# Antibody variants against a tetratricopeptide repeat protein

The target is a tetratricopeptide repeat protein from Bradyrhizobium.

Target sequence: MALALDDYDRSIRANANRADVFNSRCFTRAIVGRLQEALADCEQSLKMAPNDAYTLDSRALAHLKLGDLDAAIADYDAALNIKPGLDGSLYGRGLAKRKKGDSEGAERDIAAAKAINAGIADVFSHYGVE

Starting Fv, with each chain numbered sequentially: VH: QVQLVQSGAEVKKPGSSVKVSCKASGGTLLNSHVHWVRQAPGQGLEYLGYIFPLIGYANYNEKFKGRVTITADKSTSTAYMELSSLRSEDTAVYYCAREERHSRYSTEEYWGQGTMVTVSS VL: DVVMTQSPLSLPVTLGQPASISCRSSQSLLELNGETNLYWFQQRPGQSPRRLIYKISNRDSGVPDRFSGSGSGTDFTLKISRVEAEDVGVYYCMQSTPTTWTFGQGTKLEIK

Predicted starting complex, target first:
């Protein structure tokens, strides 16, 4: 994990105009629990490339892990509006809805995610969510 | 430029196991899926599964579930595929392929040079 | 399970003439967002596979413009407008999902 972040840091130092690298660092930081740093990276990535479904998904994950459930759902909604079949966004939104007590919305989103990727719950367990 | 370098050819007896390595150089396995594909002599391409090294999550073609294990060592940027209970029909060239993931710019894909595994008595 | 079926499996072509390879899926590959994860690979003799076309019709970097992909739903085509000696090899279509890759059987292209 540390070597992955070192490579992103070197890439950004070499060329700070890489929205994809900022998204990658955001996602990695969200997974390892450096959540405020992840948000900053995702915000930089979206400034450079607005309406990127993958970056919105990454920012939603950071918000979900912070417990900012409304922010997570808003970002997952935006990602799914751009790319409706994102299994990670469906599952993450489902988890956020469940934590808010919207059991019916959660079950619909989780079922939709599992229909695309039967292993999606195991993937999120590896993200350190739930 | 990223290159994938695989371990050398192996000759194995039926019932044994083989572990093929795939090392990234000139880059890293960052946000990549590393896929494994094999090709028996004169035959087509057959998918084995992948690993997402960042999180250590692997997924397998159901045909090989229970015999194949795919792992990664993030510190050495190396992925591994281990196939157990080898049979003669497992004789094939084994390829790793790196796919960029989690980006709308995921248009790059790299393949290793292949590793010949021969299963003979 | 999706099955990918290529035709022809063997394609002898006169140098300089066009070639066309068909790939058919057992079910529609069209996703709700209008995208289709259908890919074409070339494998030259003794070499690793190389991706030529991603998402039906997009050429990878360095792929000559004589290669083109088309199709929708269940029916896809790879075309080579003028076959050159370096085009000899086996061509595969492939469908990608979040969990798997599924290849066609391959089409062996030879100069006759």

Nothing here is measured: all structures and outcomes are computational predictions.

## Trial 1: VL P98R

VL P98, in CDR-L3, rests against target I116. Is P98R likely to improve, impair or maintain binding?

Result: It likely impairs binding severely. No reliable pose emerges, perhaps because a long, charged arginine suits this nonpolar contact poorly. The starting design remains the incumbent.

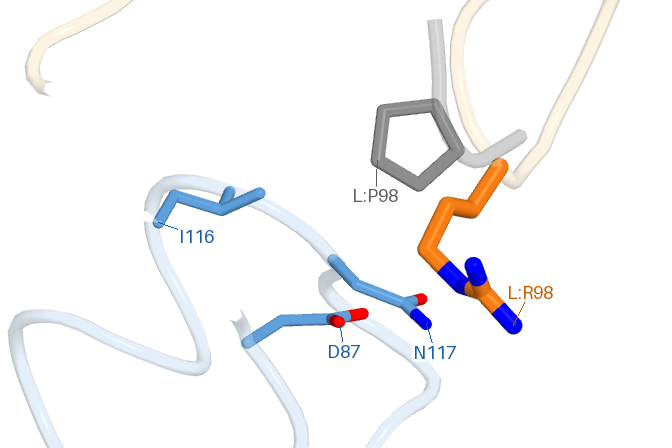
VL P98R near target D87, I116 and N117, with the old side chain gray, the new one orange and target residues blue. Each close-up shows one of several predicted models, with close polar atoms joined by dashes; a bond that most other predictions lack is treated as absent in the text.

## Trial 2: VH Y57N

VH Y57, in CDR-H2, lies against target D122, V123 and H126. Does Y57N reduce binding?

Result: Yes, predicted binding falls sharply. The antibody cannot be placed with confidence, which suggests asparagine is too small and polar to cover this helical surface.

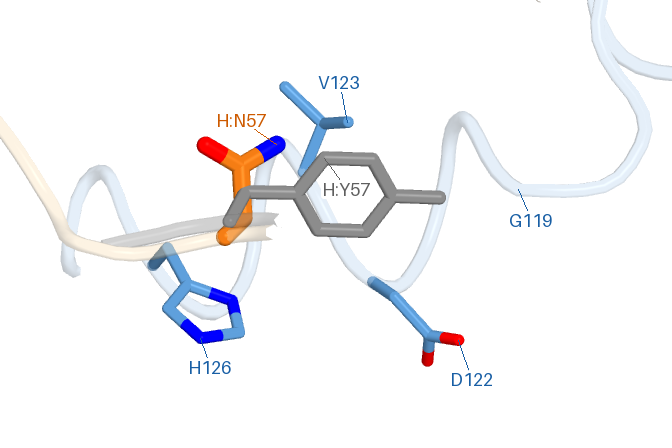
VH Y57N, overlaid on the incumbent's pose, near target D122, V123 and H126.

## Trial 3: VH Y105H

VH Y105, in CDR-H3, touches target D20. True or false: compared with the incumbent, Y105H changes binding very little?

Result: True, as modelled, and the incumbent stays. Histidine makes no lasting contact and VH R104 loses its salt bridge to target D52, while VL N33 meets target K83. Neither lost contact appears essential.

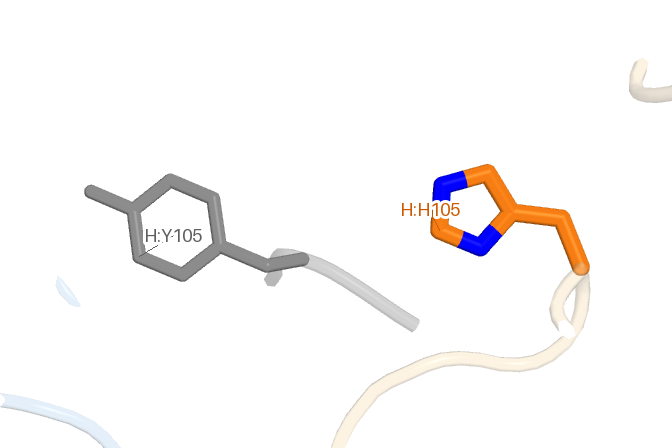
VH Y105H, with the old binder overlaid on the new pose and no target residue close enough to draw.

## Trial 4: VH E100K

VH E100, in CDR-H3, has no stable target contact. Does E100K help, hurt or leave binding alone?

Result: It helps predicted binding and is carried forward. Lysine just brushes target D20, VL N33 meets target K83, and the bridge from VH R104 to target D52 disappears. Exchanging negative charge for positive near an aspartate plausibly explains the gain.

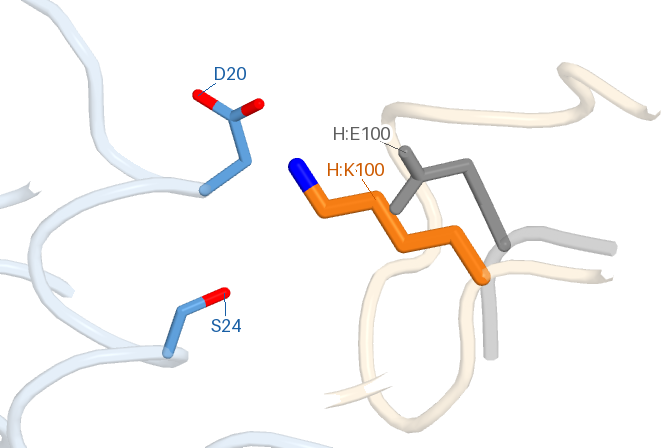
VH E100K near target D20 and S24.

## Trial 5: VH Y57G

VH Y57 still covers target D122, V123 and H126. How would you characterise the effect of Y57G?

Result: Unfavourable: computed binding suffers greatly, and no dependable pose is found. Glycine removes the side chain, probably forfeiting its packing and possibly loosening the loop.

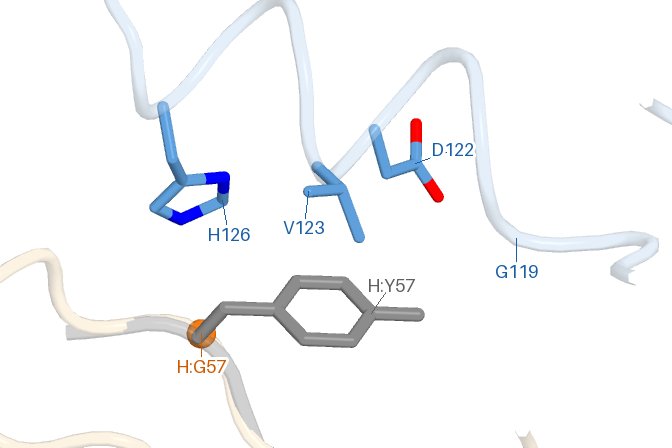
VH Y57G, overlaid on the incumbent's pose, near target D122, V123 and H126.

## Trial 6: VH Y57A

Alanine puts a methyl group where the same tyrosine meets the target helix. Should Y57A improve, impair or maintain binding?

Result: It is expected to impair binding greatly, again leaving the pose uncertain. Alanine is less flexible than glycine, so the missing ring is the likelier common cause.

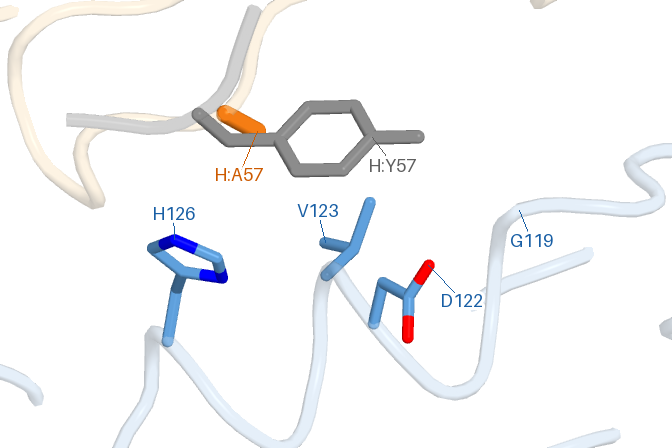
VH Y57A, overlaid on the incumbent's pose, near target D122, V123 and H126.

## Trial 7: VH S32Y and VH S106Y

Neither VH S32, in CDR-H1, nor VH S106, in CDR-H3, touches the target consistently. Do S32Y and S106Y together reduce binding?

Result: No, they greatly increase predicted binding, and both join the incumbent. VH Y32 only grazes target D7, and VH Y106 finds no lasting target partner. Elsewhere, VH K100 gains a hydrogen bond to target S24, and VH H102 settles against target Y54 and S58. VH L54 leaves target F27, and VL N33 leaves target P84. The rings may act indirectly by positioning CDR-H3, but neither can be credited alone.

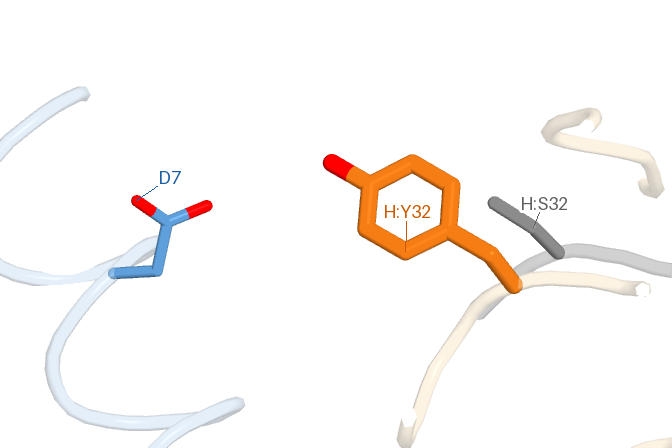
VH S32Y near target D7.

## Trial 8: VL I56V

VL I56, in CDR-L2, makes no sustained target contact. True or false: I56V changes binding very little?

Result: True, by prediction, so the incumbent stands. Valine does not engage the target either, which may be why the small trim is tolerated. VH Y105 picks up target N17, while VH R104 loses its bridge to target D52.

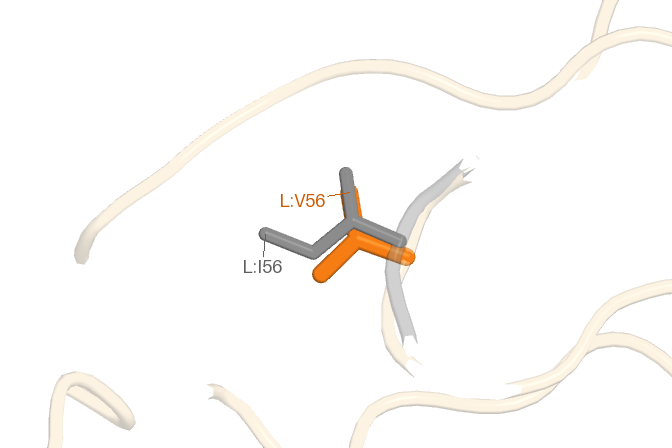
VL I56V, with no target residue close enough to draw.

## Trial 9: VH Y32L and VH K100P

VH Y32 grazes target D7, and VH K100 hydrogen-bonds to target S24. Do Y32L and K100P together rate as helpful, harmful or neutral?

Result: Very harmful to modelled binding. Neither new residue holds a target contact, and the pose shifts. VH L54 loses target I31, while VH H102 loses target F27 and its backbone hydrogen bond to target N23. Proline may distort CDR-H3, though its effect cannot be separated from that of Y32L.

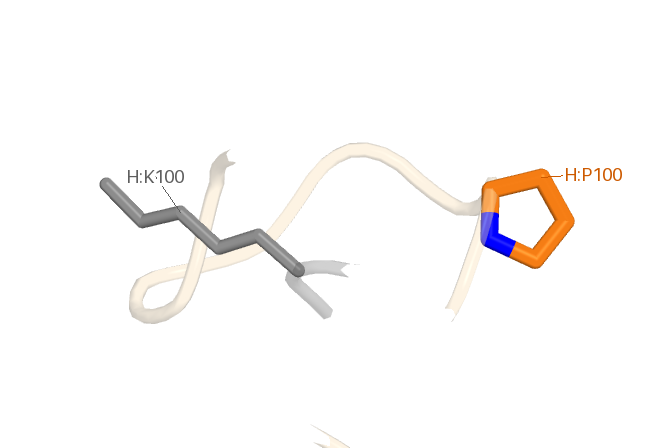
VH K100P, with the old binder overlaid on the new pose and no target residue close enough to draw.

## Trial 10: VH Y57N

In the present incumbent, VH Y57 still meets target D122, V123 and H126. What is the effect of Y57N in this background?

Result: Unfavourable: predicted binding again suffers heavily, with no trustworthy pose. The replacements adopted since the earlier attempt apparently cannot compensate for the lost ring.

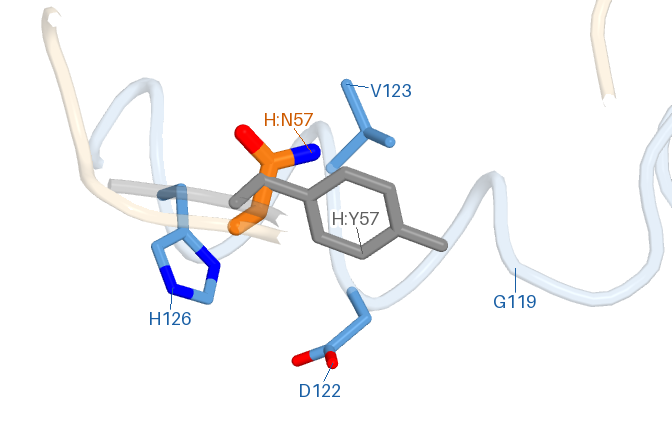
VH Y57N, overlaid on the incumbent's pose, near target D122, V123 and H126.

## Trial 11: VL T99P

VL T99, in CDR-L3, sits against target loop residue N117. Is T99P likely to improve, impair or maintain binding?

Result: A large impairment is predicted. Proline loses that contact, and VH H102 parts from target S58. Placed directly after VL P98, it may constrain the loop into a less suitable shape.

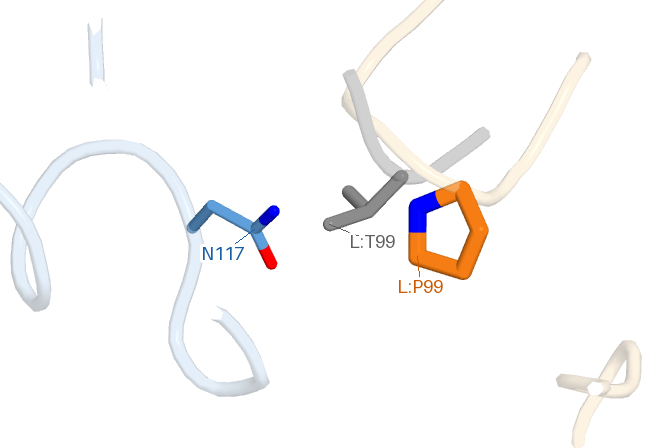
VL T99P near target N117.

## Trial 12: VH Y105R

VH Y105 leans on target D20. Does Y105R reduce binding?

Result: Yes, it reduces computed binding. Arginine still touches target D20, while VH R104 loses its bridge to target D52. Y105H loses that bridge without evident cost, so the contacts do not explain this decline.

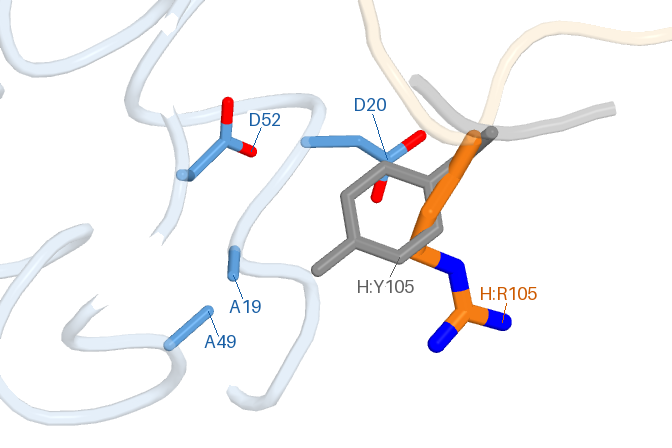
VH Y105R near target A19, D20, A49 and D52.

## Trial 13: VH H102R

VH H102, in CDR-H3, contacts target F27, Y54 and S58, and hydrogen-bonds to target D57 and, through its backbone, target N23. True or false: H102R changes binding very little?

Result: False; predicted binding improves, and this variant becomes the incumbent. Arginine keeps the target N23 and F27 contacts, forms a salt bridge with target D57, and hydrogen-bonds to target S58 and the backbone of target Y54. VH L54 also regains target F27. Arginine's positive charge and hydrogen-bond donors probably suit this acidic, polar site.

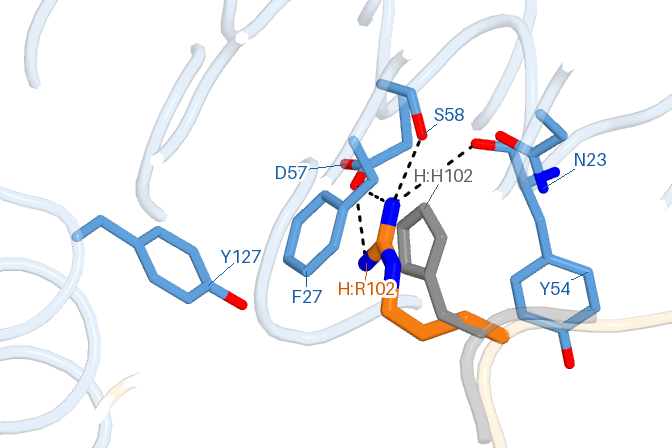
VH H102R near target N23, F27, Y54, D57 and S58.

## Trial 14: VL L32W and VL E35Y

In CDR-L1, VL L32 touches target P84, and VL E35 forms a salt bridge with target K83. How would you characterise L32W with E35Y?

Result: Unfavourable: modelled binding suffers badly, and no convincing pose remains. Tyrosine lacks the charge for that bridge and tryptophan may crowd the target loop, but either or both could be responsible.

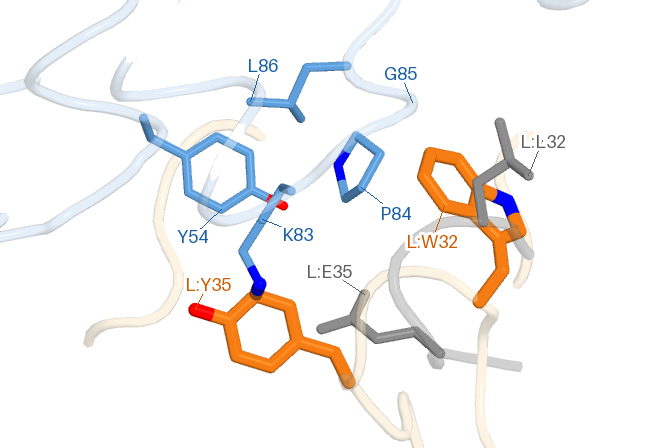
VL L32W and E35Y near target Y54, K83, P84, G85 and L86.

## Trial 15: VH I55Q

VH I55, in CDR-H2, nestles among target I31, H126 and Y127. Should I55Q improve, impair or maintain binding?

Result: It is expected to impair binding severely. The pose becomes uncertain, plausibly because a polar amide fits this largely hydrophobic patch poorly.

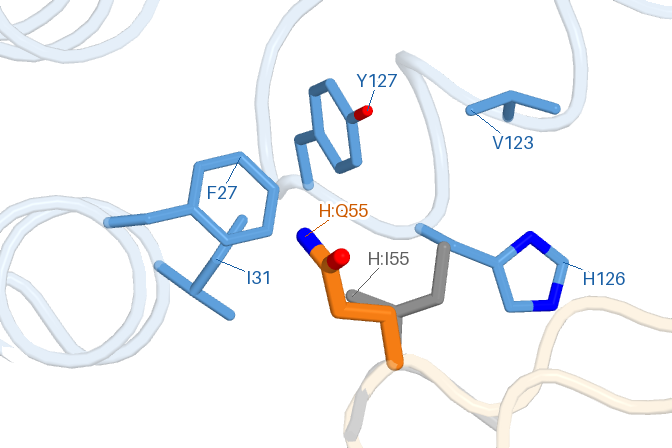
VH I55Q, overlaid on the incumbent's pose, near target F27, I31, H126 and Y127.

## What does this target want from a binder?

The best design comes from trial 13. It carries VH S32Y, E100K, H102R and S106Y, and is predicted to bind far better than the start.

Its sequence: VH: QVQLVQSGAEVKKPGSSVKVSCKASGGTLLNYHVHWVRQAPGQGLEYLGYIFPLIGYANYNEKFKGRVTITADKSTSTAYMELSSLRSEDTAVYYCAREKRRSRYYTEEYWGQGTMVTVSS VL: DVVMTQSPLSLPVTLGQPASISCRSSQSLLELNGETNLYWFQQRPGQSPRRLIYKISNRDSGVPDRFSGSGSGTDFTLKISRVEAEDVGVYYCMQSTPTTWTFGQGTKLEIK

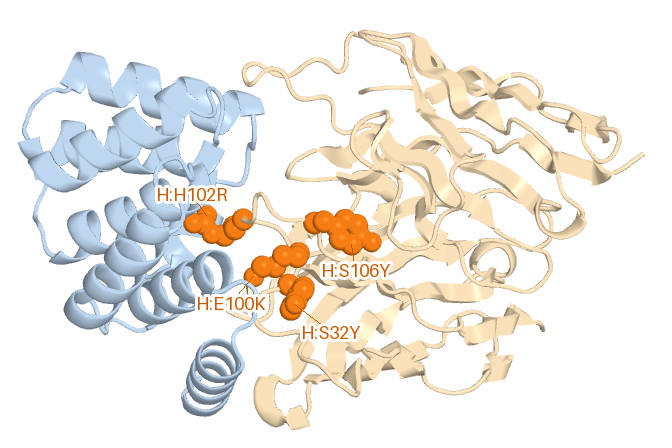
The final complex, with the target pale blue, the binder pale orange and side chains that differ from the start as orange spheres.

The predictions favour hydrophobic VH I55 and aromatic VH Y57 against the target helices bearing I31 and H126. In CDR-H3, they favour lysine at VH 100, near target S24, and arginine at VH 102, facing target D57. Tyrosines at VH 32 and 106 are favoured as a pair, despite little direct contact. Against the target's loops, the predictions support keeping VL P98, VL T99 and the VL L32 and E35 combination.

They disfavour small side chains at VH 57, glutamine at VH 55, arginine at VL 98, proline at VL 99, paired aromatics at VL 32 and 35, and VH K100P combined with Y32L. Positive charge is favoured only in particular places: at VH 105, even beside target D20, the predictions prefer tyrosine to arginine.